# Shaping a minibinder against ClpS

The binder covered a stretch of ClpS, the ATP-dependent Clp protease adaptor from Bacteroidota, that ran from a lysine-rich segment near the N-terminus, across strands bearing aromatic side chains, to a helix and the C-terminal tail.

Target sequence: MSSTTPLKQRKAKTIAAIPFYLMVYNDDINTFDYVIKTLMEVCGHELPQATQCTYLIHYKGSCSVKEGAYHELLPIKELLFSKGLCAGLST

Starting binder, 93 residues: SLKKLKRMKAIGIFDKFLLLFLKKAQKIQEKDDDDAEEKIKKLQEKMKKDYVKAVKEKFGVSEDDIEVEDGSGYREDDEDYYPTFNMNVKFKN

Structure prediction before any mutation:
């Protein structure tokens, strides 16, 4: 079986080339101010971005807070984890 | 809370499944057989079931105790089109 209707020309990617998303999920425990501060300190957000992400985390359940390669995001995820945020990697 | 702690542990389990998926998907794509996309879809479905099973076993819960959101598929950007594996599990109690 072959692909017959691609939207774009397809390319295989190595794991090193795949962009990951660093996700933060709602936990209903951390305050808005704490999440905002933590995103600014750990992910380098400016206040408007951190505020918007915090809103989406609370009302939509999650938000992508950073993008990058696996090896770049993993230590940032672990730091968010250690600060009590529900953080995970996604593709 | 207990729900939060369980969710954080489920995320840790997911990270291992995600890396395993990417390694297996890469091998399928390197062979570049005519049925590579179908093999990847089957891999996604199998690993979704395996992940949910692992979570249920780890916490001693049934499918009624969790909500599962599946965002797996393919992602597209300007130059690339590649398979993804995304699972989000929430505990109801």
């Amino acid at each position: 079986m072959s692909s017959t209707t691609p939207l774009k020309q397809r390319k295989a990617k190595t794991i090193a080339a795949i962009p990951f998303y660093l996700m933060v999920y709602n936990d209903d425990i951390n305050t808005f101010d704490y999440v905002i501060k933590t995103l600014m300190e750990v992910c380098g957000h400016e206040l408007p971005q951190a505020t918007q992400c915090t809103y989406l985390i609370h009302y939509k359940g999650s938000c992508s807070v950073k993008e990058g390669a696996y090896h770049e995001l993993l230590p940032i995820k672990e730091l968010l984890f250690s600060k009590g945020l529900c953080a995970g990697l996604s593709t | 809370s207990l729900k939060k702690l369980k969710r954080m542990k489920a995320i840790g389990i997911f990270d291992k499944f995600l890396l395993l998926f990417l390694k297996k998907a890469q091998k399928i794509q390197e062979k570049d057989d005519d049925d590579a996309e179908e093999k990847i879809k089957k891999l996604q479905e199998k690993m979704k079931k395996d992940y949910v099973k692992a979570v249920k076993e780890k916490f001693g819960v049934s499918e009624d105790d969790i909500e599962v959101e599946d965002g797996s598929g393919y992602r597209e950007d300007d130059e690339d089109y590649y398979p993804t594996f995304n699972m989000n599990v929430k505990f109801k109690n």

The binder's first helix lay along this surface, from target D27 and F81 to I15 and A12, while two of its strands met target P19, Y21 and the terminal T91. Each trial mutated the running best and was compared with it. All structures and binding effects here came from computation, not experiment.

## Trial 1: F85M

F85, in the binder's third strand, made a backbone hydrogen bond to target T91. Methionine left computed binding about the same and was not kept. M85 had no lasting contact, suggesting that the aromatic ring had contributed little.

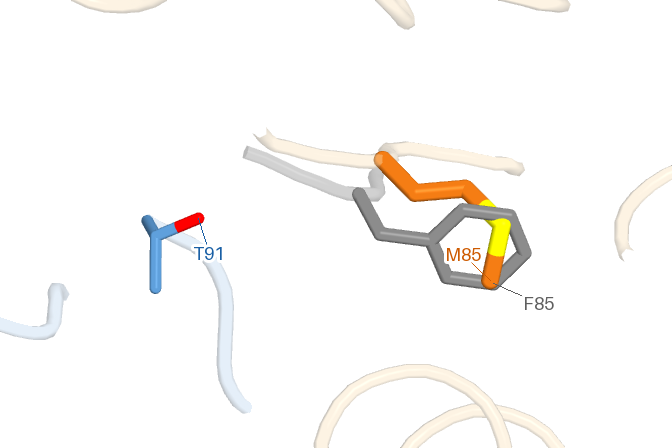
F85M near target T91, with the old side chain gray, the new one orange and target residues blue. The close-ups each come from a single predicted structure, whose polar contacts are dashed; the description keeps to bonds found in a majority of the models.

## Trial 2: G12L

G12, in the first helix, made no consistent target contact. With leucine, the modelled interaction got stronger, and this became the running best. L12 rested against target F81, probably covering a hydrophobic surface that glycine could not reach.

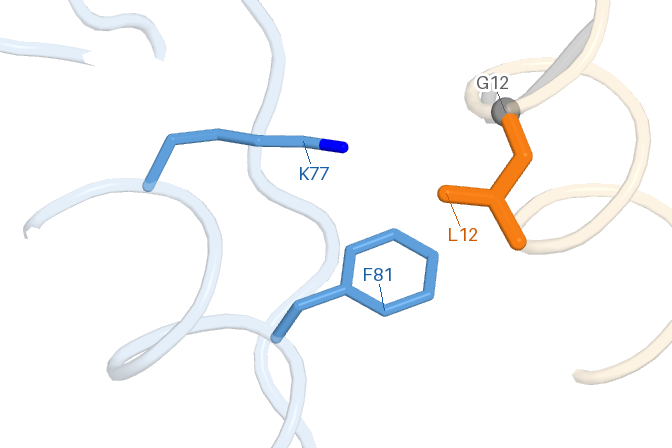
G12L beside target K77 and F81.

## Trial 3: D80Y

D80, in the third strand, formed a salt bridge with target K13. Tyrosine made no clear difference to predicted binding and was set aside. Y80 still lay against K13, perhaps replacing charge attraction with contact along the lysine's carbon chain.

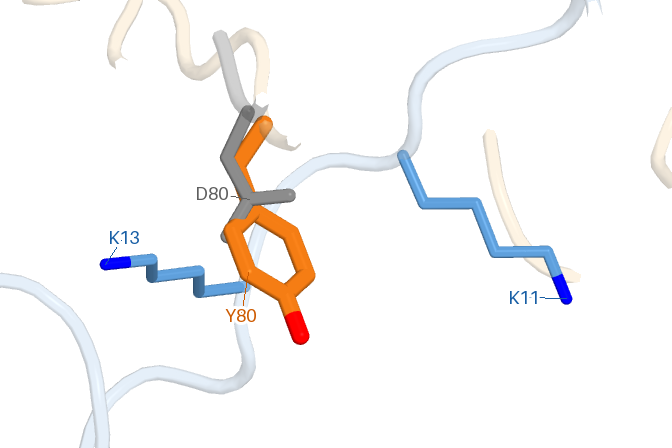
D80Y with target K11 and K13.

## Trial 4: R7K+L12Q+D32G+N88L

In the first helix, R7 touched target Y25 and hydrogen-bonded to the target's N26 backbone, while L12 met target F81. Strand residue N88 also touched Y25, and loop residue D32 had no regular partner. Computed binding held level, so the running best stood.

K7 retained only the hydrogen bond, Q12 and L88 kept their predecessors' partners, and G32 remained unengaged. Individual gains and losses could have cancelled.

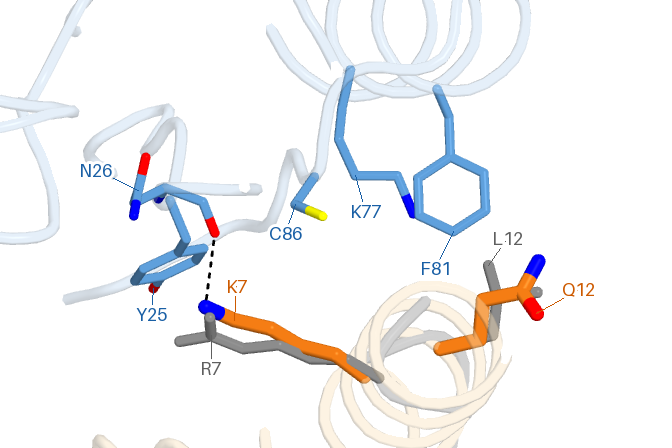
R7K and L12Q among target Y25, N26, K77, F81 and C86.

## Trial 5: I11M

I11, in the first helix, contacted target F81 and C86. Methionine was predicted to bind about as tightly and was not adopted. M11 reached target Y25, C86 and A87 but left F81, apparently an even exchange.

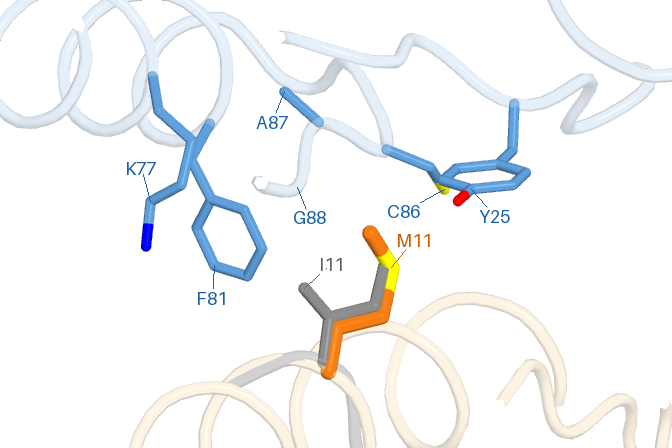
I11M amid target Y25, F81, C86 and A87.

## Trial 6: D34N

D34 sat in a binder loop without a persistent target partner. Asparagine left the modelled interaction essentially unchanged and was dropped. N34 found no partner either, so the charge here probably mattered little.

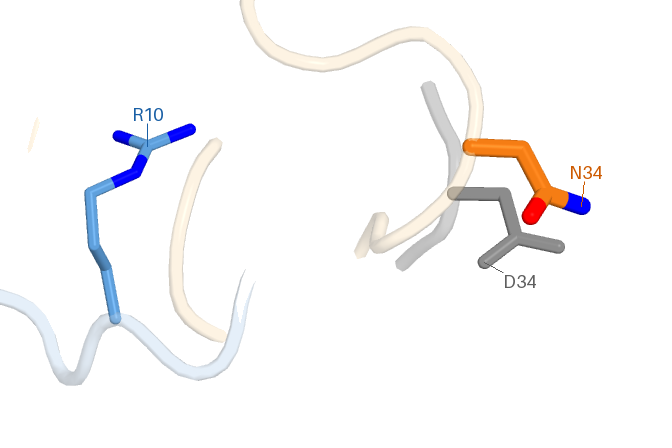
D34N and target R10.

## Trial 7: L12R

L12 leaned on target F81. With arginine, computed binding stayed about level, and leucine was retained. R12 kept the F81 contact and formed a salt bridge with target E78, but approached the positive target K77. Attraction and repulsion may have balanced.

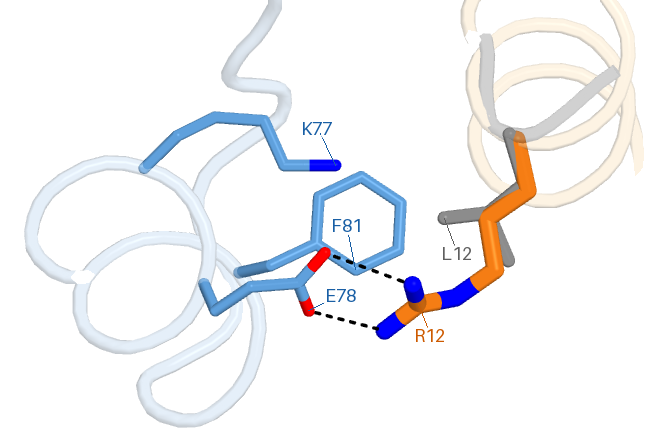
L12R with target K77, E78 and F81.

## Trial 8: M8Y

M8, in the first helix, nestled against target F81, G84 and C86. The tyrosine variant was predicted to bind far more weakly and was rejected. Y8 touched only F81, while binder I11 and L12 both lost that residue and I11 also lost C86. The rigid ring probably fitted poorly where methionine could bend, displacing its neighbours.

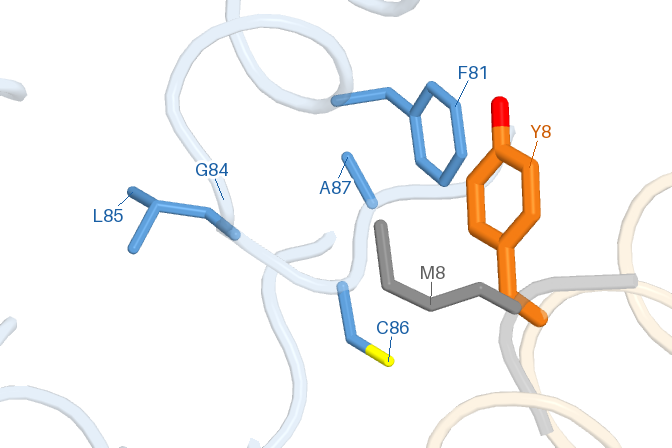
M8Y against target F81, G84 and C86.

## Trial 9: R7K

R7 lay against target Y25 and hydrogen-bonded to the backbone of target N26. Lysine, this time alone, was expected to help and joined the running best. K7 gave up the hydrogen bond but touched both Y25 and target C86. Its slimmer chain may have fitted better, a benefit possibly masked by the accompanying mutations in trial 4.

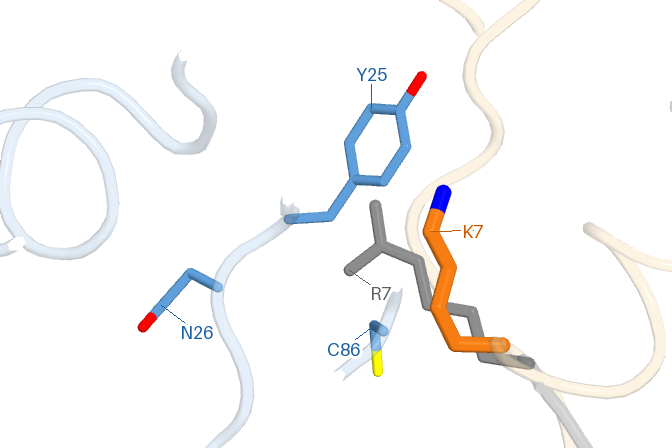
R7K near target Y25, N26 and C86.

## Trial 10: Q29L

Q29, late in the first helix, touched target A12. Leucine had little effect on computed binding and was not kept. L29 made the same contact, which apparently did not need an amide.

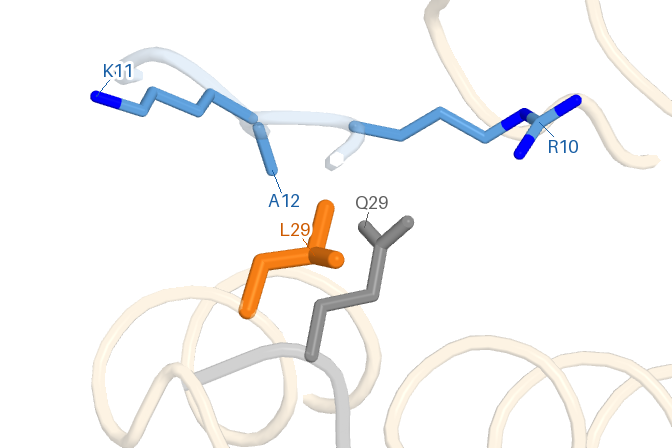
Q29L alongside target R10, K11 and A12.

## Trial 11: L12I+F14M+L18A+R75F

In the first helix, L12 met target F81, F14 grazed target L89, and L18 contacted target F20 and T91. R75, in the second strand, lay against target P19 and Y21 and hydrogen-bonded to Y21 and the P19 and T91 backbones. The modelled interaction got much weaker, and the set was discarded.

The binder shifted. I12 still reached F81, but M14 and F75 had no stable contacts, and A18 only skimmed the surface. Losing leucine's bulk and arginine's hydrogen bonds could both have mattered, though neither loss was tested alone.

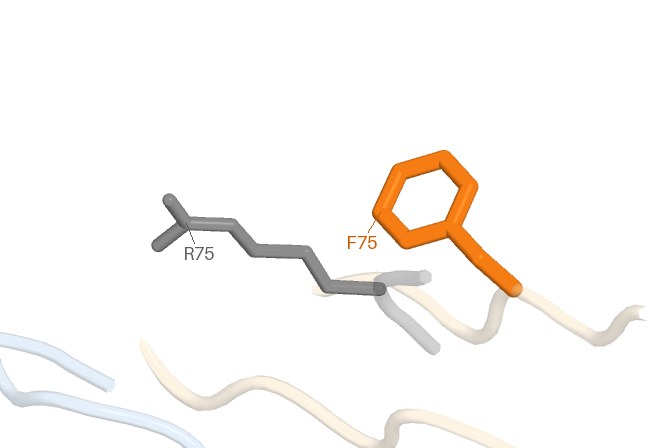
R75F, with the earlier binder superimposed on the new pose and no target residue near enough to draw.

## Trial 12: E79D

Binder loop residue E79 had no sustained contact with ClpS. Aspartate was predicted to bind similarly and was not carried forward. D79 was equally unengaged, consistent with a position outside the interface.

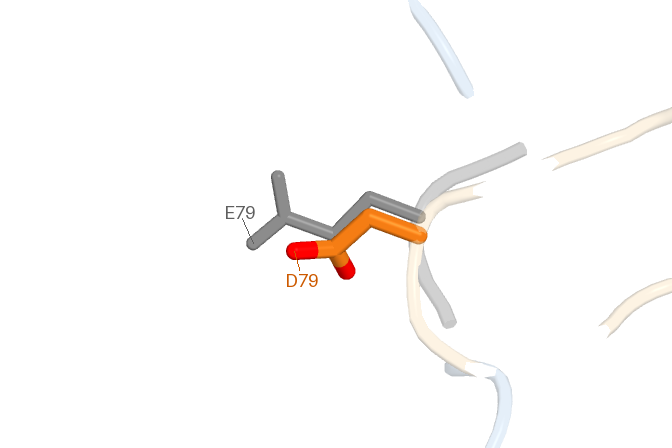
E79D, with no target residue within drawing range.

## Trial 13: L12W

L12 still sat against target F81. With tryptophan, computed binding went down, so leucine stayed. W12 made no dependable target contact. Leucine, isoleucine, glutamine and arginine had all reached F81, suggesting that the broad indole could not settle there.

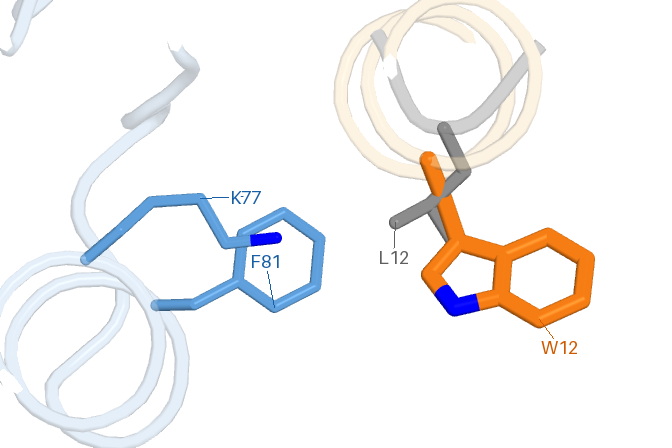
L12W near target K77 and F81.

## Trial 14: F14I+L22G+E30K+T84Q

In the first helix, L22 contacted target I15, I18 and F20, while F14 and E30 brushed target L89 and A12, respectively. Strand residue T84 touched target T91. Together, the mutations were expected to hurt greatly and were rejected.

The binder moved, with I14 out of contact and G22 only grazing I18. K30 reached target I15, and Q84 hydrogen-bonded to the T91 backbone. Glycine plausibly emptied a hydrophobic site and loosened the helix, but its share of the loss was not isolated.

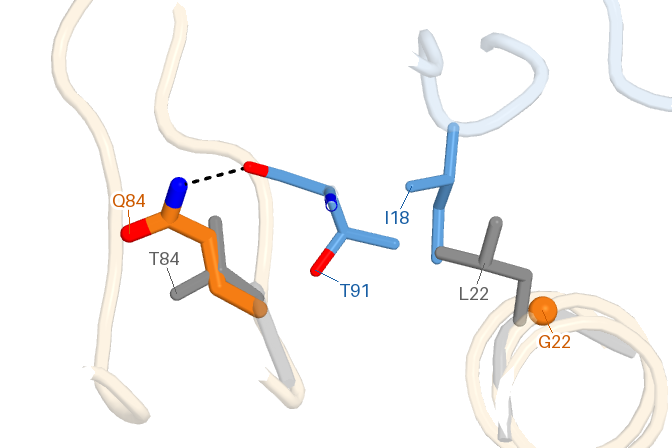
L22G and T84Q with target I18 and T91, the earlier binder overlaid on the new pose.

## Trial 15: D80Y

In the current running best, D80 touched target K13 without a salt bridge. Tyrosine again left the modelled interaction about as strong, and aspartate remained. Y80 reached target K11 as well as K13, but the wider contact brought no evident benefit.

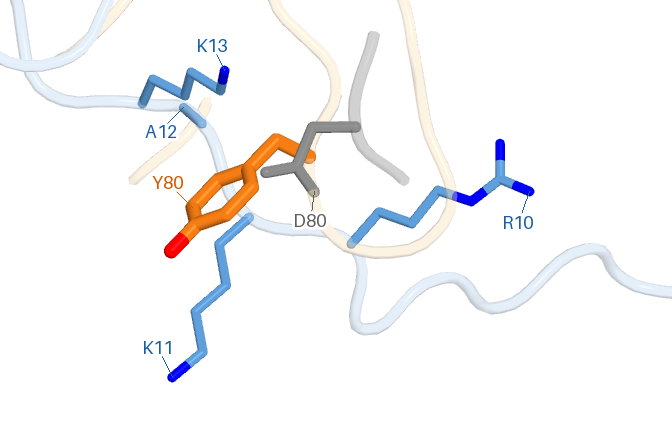
D80Y along target R10, K11, A12 and K13.

## Trial 16: D15E+D80Y+Y81E+F85M

D15, in the first helix, formed a salt bridge with target K77. In the third strand, D80 touched target K13, Y81 touched target R10, and F85 made a backbone hydrogen bond to target T91. The combination was predicted to bind more tightly and became the running best.

E15 kept the salt bridge, lay against K77 and added a hydrogen bond to the backbone of target L89. Y80 contacted target K11 and K13, E81 only skirted target R10 and K11, and M85 paired backbone to backbone with T91. Glutamate's longer reach at position 15 was a plausible contributor, since D80Y and F85M had each been neutral earlier, but neither D15E nor Y81E was tried alone.

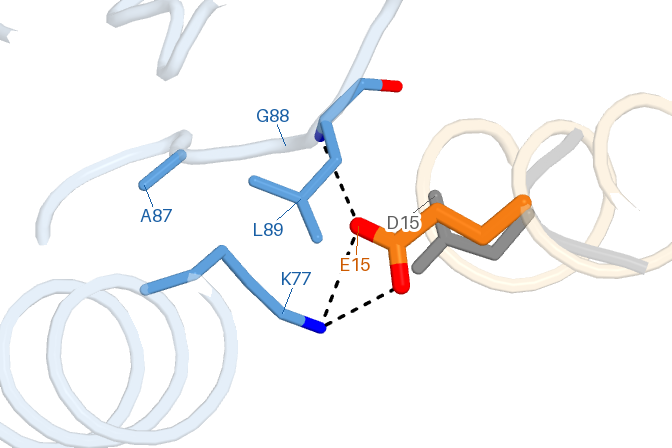
D15E with target K77, A87, G88 and L89.

## Trial 17: N88T

N88, in the third strand, rested on target Y25. Threonine made the modelled interaction weaker and was not kept. T88 still touched Y25, and although binder F14 lost target S90, the contacts offered no clear explanation.

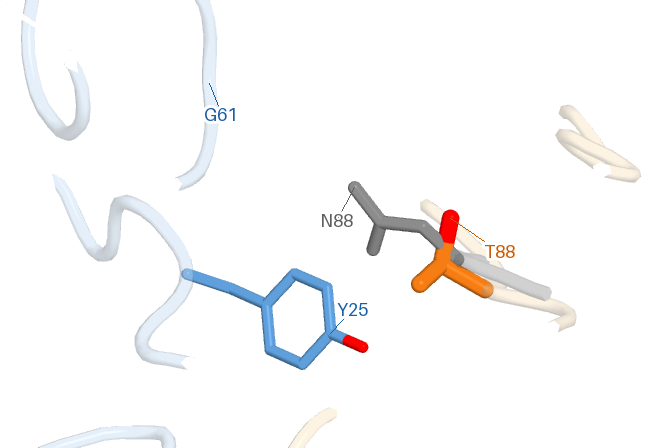
N88T near target Y25 and G61.

## Trial 18: L18Y

L18, midway along the first helix, contacted target F20, S90 and T91. With tyrosine, computed binding fell sharply, and leucine was retained. Y18 gained a hydrogen bond to T91 but lost S90, and binder M85 lost its backbone pairing with T91. The larger ring probably crowded the target's tail.

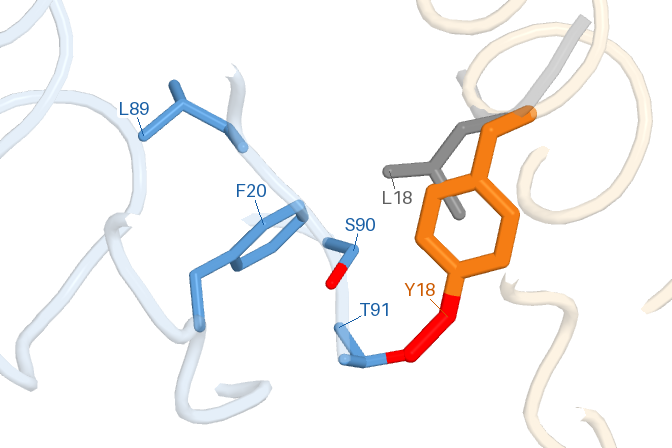
L18Y among target F20, L89, S90 and T91.

## Trial 19: Q26S

Q26, in the first helix, touched target K13 and T14. Serine left predicted binding roughly unchanged and was not adopted. S26 hydrogen-bonded to the K13 backbone, perhaps compensating for its shorter reach.

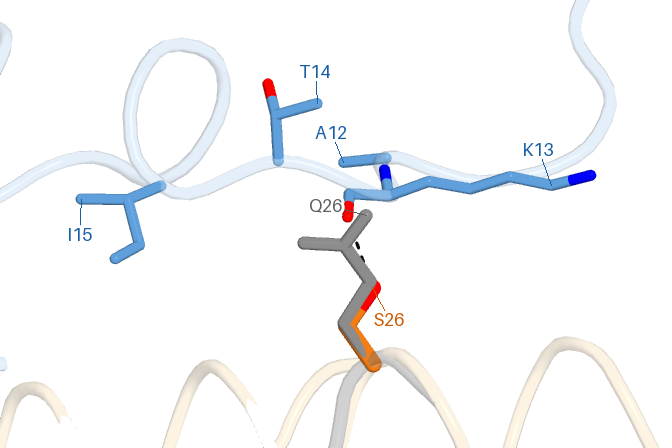
Q26S beside target A12, K13, T14 and I15.

## The final design and what ClpS wants

The best design overall came from trial 16 and carried R7K+G12L+D15E+D80Y+Y81E+F85M. It was predicted to bind far more tightly than the start, with a confidently modelled interface.

Final sequence: SLKKLKKMKAILIFEKFLLLFLKKAQKIQEKDDDDAEEKIKKLQEKMKKDYVKAVKEKFGVSEDDIEVEDGSGYREDDEYEYPTMNMNVKFKN

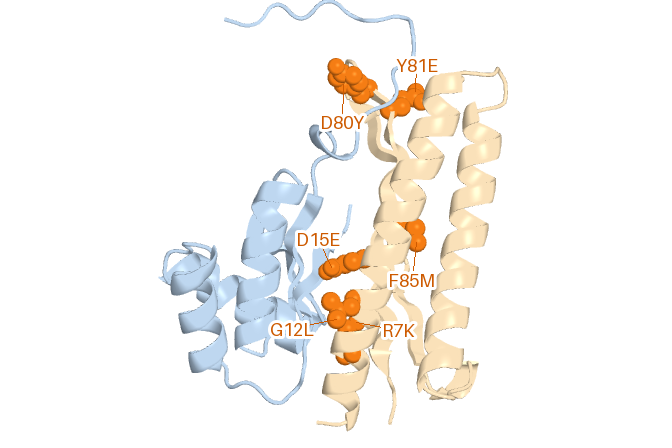
The final complex, with the target pale blue, the binder pale orange and side chains differing from the start as orange spheres.

The predictions favored a helix with well-fitted, largely aliphatic side chains. Around target Y25, F81 and C86, that meant lysine at binder position 7, methionine at 8, isoleucine or methionine at 11, and leucine at 12, where arginine also served. Leucines at 18 and 22 covered target F20 and its surroundings.

Among polar contacts, the favored design paired binder K4 with target D27 and binder E15 with target K77. It also kept binder R75 against target Y21, the binder's M85 backbone against target T91, and asparagine rather than threonine at 88.

The predictions argued against large aromatics at binder positions 8, 12 and 18. Shrinking L18 or L22 and replacing R75 also looked risky, though only tested in combinations. Single mutations at 26, 29, 34, 79 and 80 changed little, so the predictions favored attention to fit in the central hydrophobic patches over extra contacts at the edges.